Nanobody mutations at the surface of a Spirochaetota toxin

The nanobody covers a mostly helical patch of a toxin from an unclassified Spirochaetota bacterium, where acidic side chains lie beside aromatic and aliphatic ones, with loops at the edges. All structures and outcomes here are computational predictions, and none is a laboratory measurement.

Target sequence, possibly one domain of the toxin: MNFDFNKEKNELIDKERGISFYQVIEIISEKGVLLDINHPNPEKFPNQKMFVIEIDHYTYCIPYVINNETYFLKTIYANRNFLYLLKEDANE

Starting nanobody: EVQLQASGGGLVQAGGSLRLSCAASRSTSRIALMGWYRQAPGKQRELVASITSTGHIIYPDSVKGRFAISRDNAENTVYLQMNSLKPEDTAVYYCNTLTDNLRRFWGQGTQVTVSS

Predicted structure:
Amino acid sequence: MNFDFNKEKNELIDKERGISFYQVIEIISEKGVLLDINHPNPEKFPNQKMFVIEIDHYTYCIPYVINNETYFLKTIYANRNFLYLLKEDANE
Amino acid sequence: EVQLQASGGGLVQAGGSLRLSCAASRSTSRIALMGWYRQAPGKQRELVASITSTGHIIYPDSVKGRFAISRDNAENTVYLQMNSLKPEDTAVYYCNTLTDNLRRFWGQGTQVTVSS
Repeated sequence: MNFDFNKEKNELIDKERGISFYQVIEIISEKGVLLDINHPNPEKFPNQKMFVIEIDHYTYCIPYVINNETYFLKTIYANRNFLYLLKEDANE
Repeated sequence: EVQLQASGGGLVQAGGSLRLSCAASRSTSRIALMGWYRQAPGKQRELVASITSTGHIIYPDSVKGRFAISRDNAENTVYLQMNSLKPEDTAVYYCNTLTDNLRRFWGQGTQVTVSS
């Protein structure tokens, strides 16, 4: 998988949220994703997809687009609505 | 191209400590992320710790509270302090860098063996 992102956006997210696309890429490469879905708001973001990943026992959403086989990551935000994916008993 | 030189492994009793270090060669690309991975025989390689140039750290639960990663940006060197070592920490430990243009480079690995 080839990734890219806006470096100025990465600096803002790092400063504001304490996380970076570099860490997201490492997590995706090492652990994979919990979900890879179409963006849940298709009216506002009709051509975006979204990864859901786990960082430190919490779920994060990473909207992205695909350009020429490159996954361009748009942003990173925590989202409690996907916490059900981390519960072992919920799937049994 | 980034070249990585790791050191500090060895044999230690359970409950003991070791400190690993890994120096990265100078490169035209900045090193955005440095980290440590480990691989035990017959197992998949796993992340042990990573640190960005701005100091953001990730630890998996298996090492959180026992291992500490740190980084010297001026020397392009990453360290792993391993405390309260357990036999299950036995593995080859690899340092790793991710450059700001998303190129990944690996060191040759250093053996850590924890006996009970």

Residues are numbered sequentially along each chain, without an antibody numbering scheme. Mutations are always in the nanobody, and each variant is made from and compared with the parent sequence, the best design so far.

1. Leu33 in CDR1 rests against the toxin's Glu26, and Ser50 in CDR2 hydrogen-bonds to it. What do Leu33→Ile and Ser50→Lys do together? They are expected to hurt, and no reliable binding pose emerges. Lysine could in principle pair with glutamate, but it may be too long for a serine's place, though isoleucine could also be responsible.

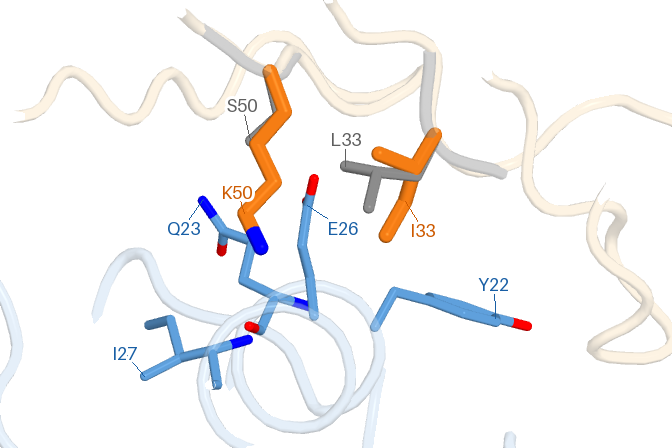
Leu33→Ile and Ser50→Lys overlaid on the parent's pose near target Tyr22, Gln23, Glu26 and Ile27, with old side chains gray, new ones orange and target residues blue. Here and below, any dashes link polar atoms that lie close in one sampled model; the description keeps to bonds found in a majority of the models.

2. Asp100 in CDR3 makes backbone hydrogen bonds to the toxin's Lys7 and Tyr22. What follows from Asp100→Gly? Predicted binding is about the same, so the parent stays. Glycine keeps the bond to Tyr22 and loses the one to Lys7, suggesting that neither the aspartate side chain nor the Lys7 bond adds much.

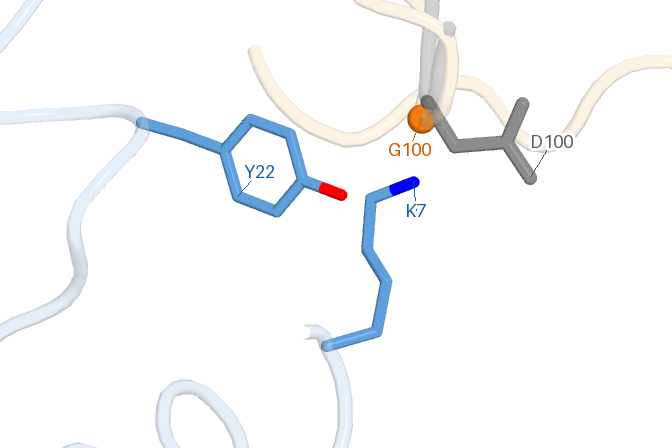
Asp100→Gly with target Lys7 and Tyr22.

3. How does Asp100→Glu fare at that same position beside the toxin's Lys7 and Tyr22? It is predicted to stabilize the complex and is carried forward. The Lys7 bond again disappears, but glutamate keeps the backbone bond to Tyr22 and also lies against that residue. Its extra methylene probably supplies the reach.

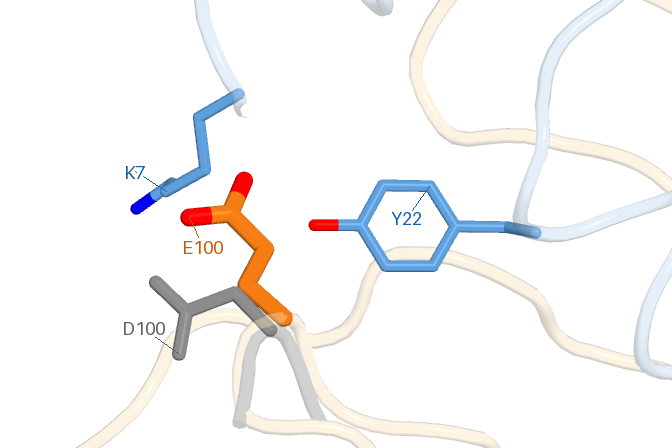
Asp100→Glu with target Lys7 and Tyr22.

4. In CDR1, Ala32 touches the toxin's Tyr22, while Leu33 meets Gln23 and Glu26. What is the effect of Ala32→Met with Leu33→Phe? This variant is expected to be a much weaker binder, and it cannot be placed with confidence. Enlarging two neighbors at once may crowd the helix, but their effects cannot be separated.

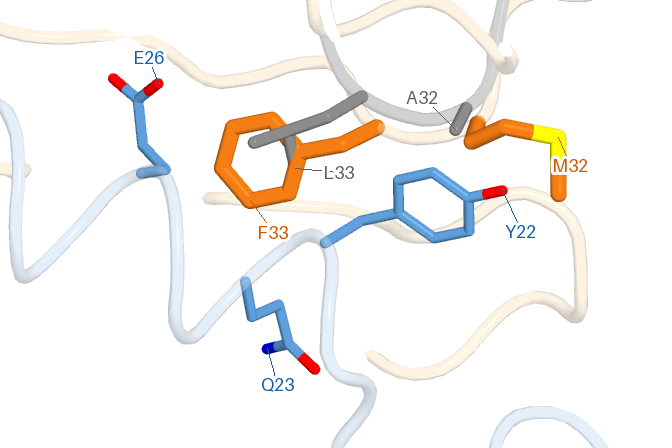
Ala32→Met and Leu33→Phe with target Tyr22, Gln23 and Glu26.

5. Ile58 in CDR2 contacts the toxin's Gln23 and Ile27, and Leu102 in CDR3 sits among its Phe5, Tyr22 and Ile25. What happens with Ile58→Leu and Leu102→Gly? Predicted binding is far weaker, with no dependable pose. Glycine is the likelier cause, since it leaves a hydrophobic patch uncovered and makes the loop more flexible.

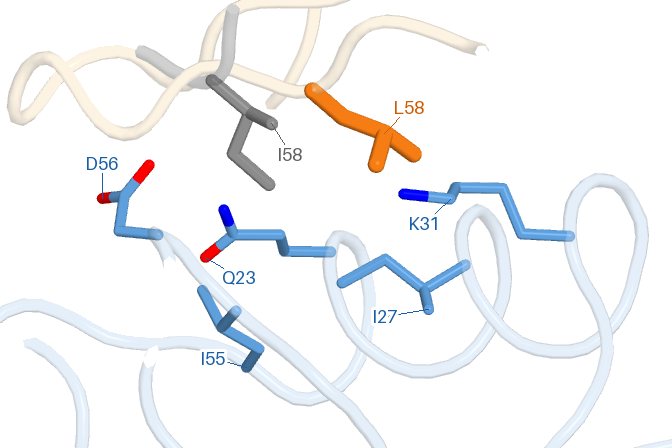
Ile58→Leu with target Gln23, Ile27, Lys31, Ile55 and Asp56.

6. Leu33 lies against the toxin's Gln23 and Glu26, and Arg104 in CDR3 forms a salt bridge with Glu26. Where do Leu33→Gly and Arg104→Gly lead? The pair is predicted to destabilize the complex greatly, leaving its arrangement uncertain. Glu26 would lose both a nonpolar neighbor and a charge partner, and either loss could matter.

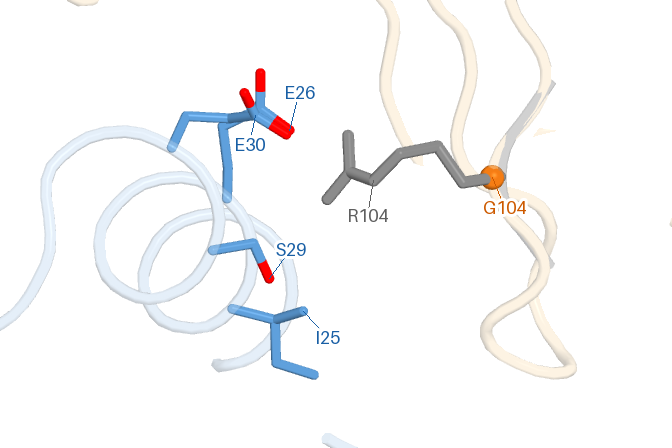
Arg104→Gly overlaid on the parent's pose near target Ile25, Glu26, Ser29 and Glu30.

7. His56 in CDR2 hydrogen-bonds to the toxin's Asp14 and the backbone of Gly18, while Leu102 contacts Phe5, Tyr22 and Ile25. What comes of His56→Arg with Leu102→Val? The variant is expected to be a stronger binder and becomes the parent sequence. Arg56 forms a salt bridge with Asp14, bonds to its backbone, and touches Gly18 and Gln23. Val102 keeps Phe5 and Ile25, while Leu33 picks up the contact with Tyr22. The new charge pair is a plausible reason, though both mutations may contribute.

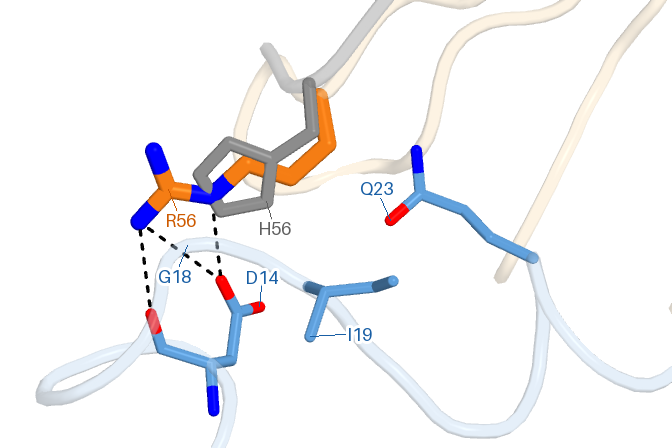
His56→Arg with target Asp14, Gly18, Ile19 and Gln23.

8. Arg56 now holds the toxin's Asp14 by both side chain and backbone. What does Arg56→Ile do? It is expected to hurt badly. Isoleucine touches target Asp14, Gly18, Ile19 and Gln23 but makes no polar bonds, and framework Leu47 loses contact with Glu26. Nonpolar contact apparently cannot replace a partner for the carboxylate.

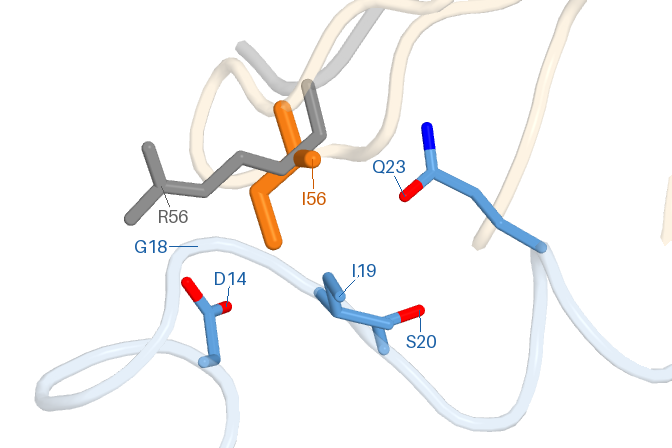
Arg56→Ile with target Asp14, Gly18, Ile19, Ser20 and Gln23.

9. What about Arg56→Asn, again replacing the residue paired with the toxin's Asp14? Predicted binding is weaker. Asparagine hydrogen-bonds to Asp14 and the Gly18 backbone, but the salt bridge is gone, and Leu33 no longer meets Gln23. Neutral hydrogen bonds seem to be only a partial substitute for positive charge.

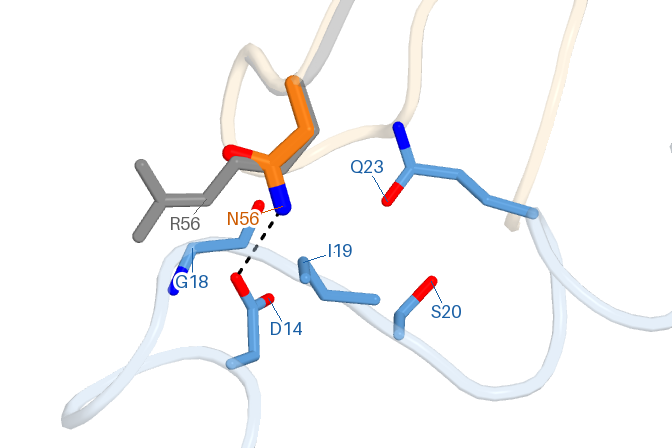
Arg56→Asn with target Asp14, Gly18, Ile19, Ser20 and Gln23.

10. Ser50 hydrogen-bonds to the toxin's Glu26, and Leu98 in CDR3 leans on its Tyr22 and Ile25. How do Ser50→Asp and Leu98→Phe perform? They are predicted to destabilize the complex severely. Asp50 bonds to Gln23 but puts a negative charge beside Glu26, and Phe98 trades Tyr22 for Glu26. Charge repulsion or the altered packing may outweigh the contacts gained elsewhere, which include a salt bridge from Arg104 to target Glu30.

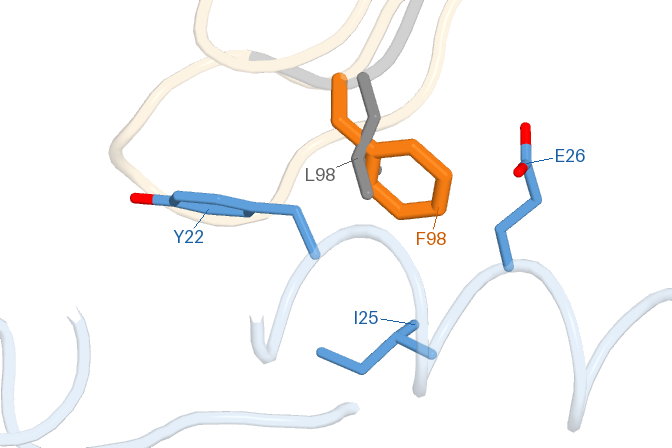
Leu98→Phe with target Tyr22, Ile25 and Glu26.

11. Leu33 spans the toxin's Tyr22, Gln23 and Glu26. What does Leu33→Tyr bring? It is expected to help, and the parent sequence now includes it. Tyrosine keeps the same neighbors, and its broad ring may cover them better. Elsewhere, the nanobody's Asn96 gains a hydrogen bond to Glu26 and Val102 reaches Phe3, while some contacts with Glu26 and Ile27 lapse, so a small repositioning may also contribute.

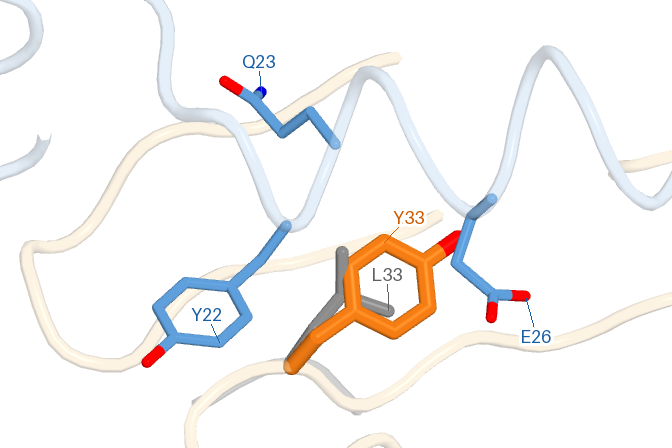
Leu33→Tyr with target Tyr22, Gln23 and Glu26.

12. Thr28 in CDR1 has no consistent contact with the toxin, while Arg56 pairs with its Asp14. What results from Thr28→Ser and Arg56→His? A weaker binder is expected. Ser28 also stays clear of the target, and histidine keeps a hydrogen bond to Asp14 without the salt bridge. The lost charge is the likely cause, in line with the other replacements of Arg56.

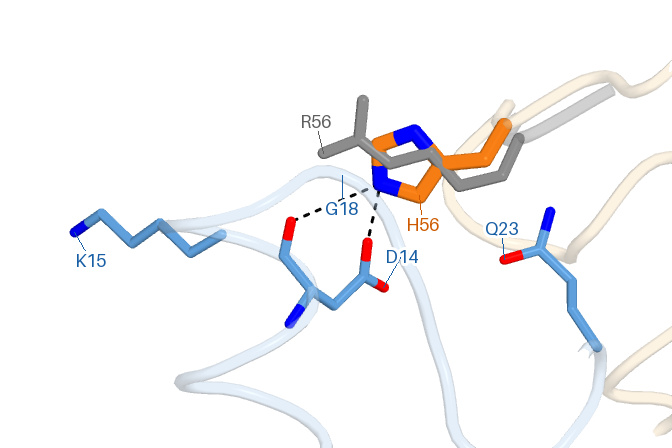
Arg56→His with target Asp14, Lys15, Gly18 and Gln23.

13. Val102 touches the toxin's Phe3 and Phe5, and Arg104 bridges to its Glu26 and Glu30. How does Val102→Ile with Arg104→Ser compare? Predicted binding is much weaker, and the pose is unresolved. Isoleucine is a conservative change at a site that has accommodated leucine, so suspicion falls on serine, which cannot form salt bridges.

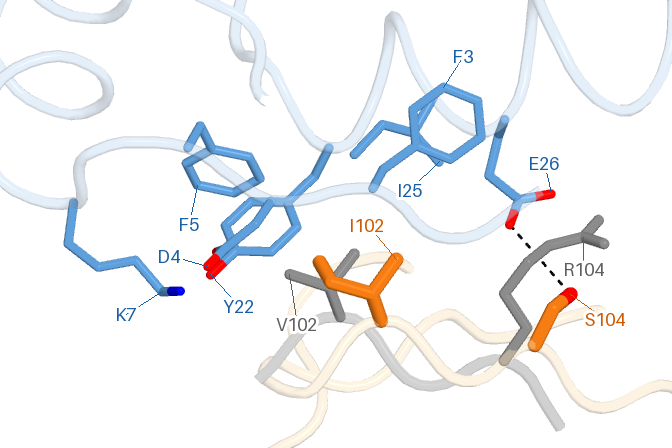
Val102→Ile and Arg104→Ser with target Phe3, Phe5, Tyr22, Ile25 and Glu26.

14. Glu100 makes a backbone bond to the toxin's Tyr22, and Arg104 faces its Glu26 and Glu30. What do Glu100→Val and Arg104→Leu produce? They are expected to hurt greatly, and no convincing complex is found. Position 100 tolerated glycine, which points toward the lost charge at 104, although branched valine could also disturb the loop.

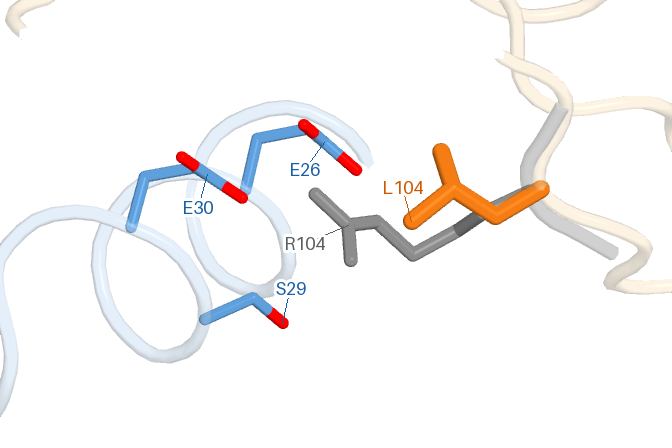
Arg104→Leu overlaid on the parent's pose near target Glu26, Ser29 and Glu30.

15. Ile58 now contacts the toxin's Gln23, and Arg104 pairs with its Glu26 and Glu30. What is the outcome of Ile58→Leu with Arg104→Lys? The pair is predicted to stabilize the complex, and both mutations are kept. Lysine preserves the salt bridges and adds a hydrogen bond to target Ser29, while leucine reaches Ile55 as well as Gln23. The nanobody's Asp61 also no longer sits close to the like-charged target Asp56. Either mutation could explain the gain, and leucine's acceptance here supports blaming Gly102 in variant 5.

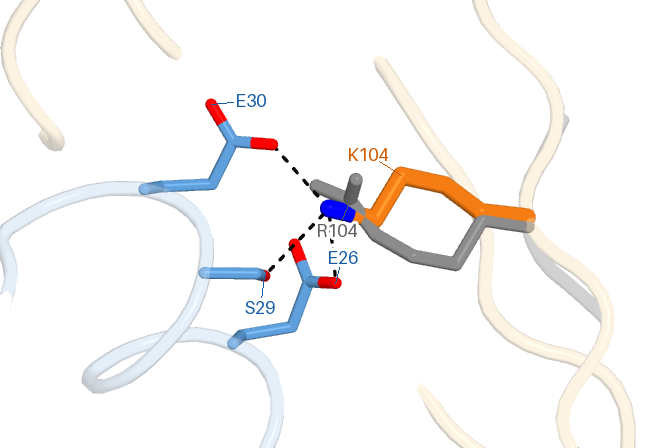
Arg104→Lys with target Glu26, Ser29 and Glu30.

16. Ala32 sits against the toxin's Tyr22, and Tyr59 in CDR2 only grazes its Asp56. What happens with Ala32→Leu and Tyr59→Glu? The variant is expected to be a far weaker binder, with no trustworthy placement. Leucine may be too large for the space beside Tyr22, or glutamate may be repelled by Asp56.

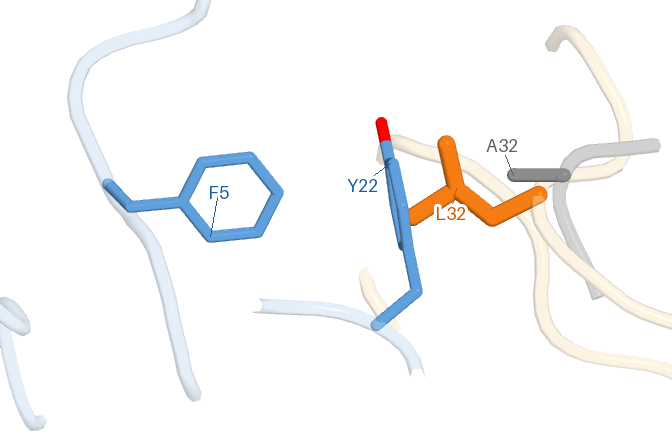
Ala32→Leu overlaid on the parent's pose near target Phe5 and Tyr22.

The best design is variant 15, which carries Leu33→Tyr, His56→Arg, Ile58→Leu, Asp100→Glu, Leu102→Val and Arg104→Lys. Its interface is modelled with confidence, and its predicted binding is far stronger than that of the starting nanobody.

Final sequence: EVQLQASGGGLVQAGGSLRLSCAASRSTSRIAYMGWYRQAPGKQRELVASITSTGRILYPDSVKGRFAISRDNAENTVYLQMNSLKPEDTAVYYCNTLTENVRKFWGQGTQVTVSS

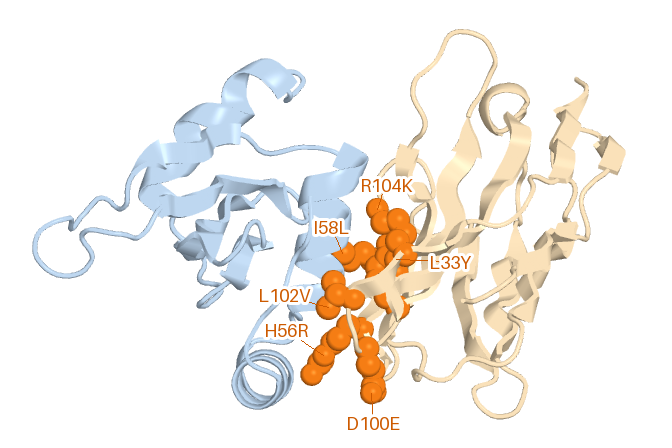
The whole final complex, with the target pale blue, the nanobody pale orange and the side chains that differ from the start as orange spheres.

The predictions favor a binder that meets this toxin's acidic residues with positive charge. Arginine at nanobody position 56 suits target Asp14, and lysine or arginine at 104 suits Glu26 and Glu30. The nanobody's Thr54, Tyr37, Asn96 and Arg45 add polar bonds to these same acids, and its Lys64 pairs with target Asp56.

Around the toxin's Tyr22, the predictions favor close-fitting cover: tyrosine at nanobody position 33, leucine at 98, and glutamate at 100 with its backbone hydrogen bond. An aliphatic side chain at 102 suits target Phe3 and Phe5, and leucine at 58 reaches Gln23 and Ile55.

The clearest thing to avoid is an uncharged residue at 56, especially a nonpolar one. Losing the charge at 104, enlarging Ala32, putting a charge at 50 or an acid at 59, and placing glycine at 33 or 102 also look unfavorable, though each was tested only alongside another mutation.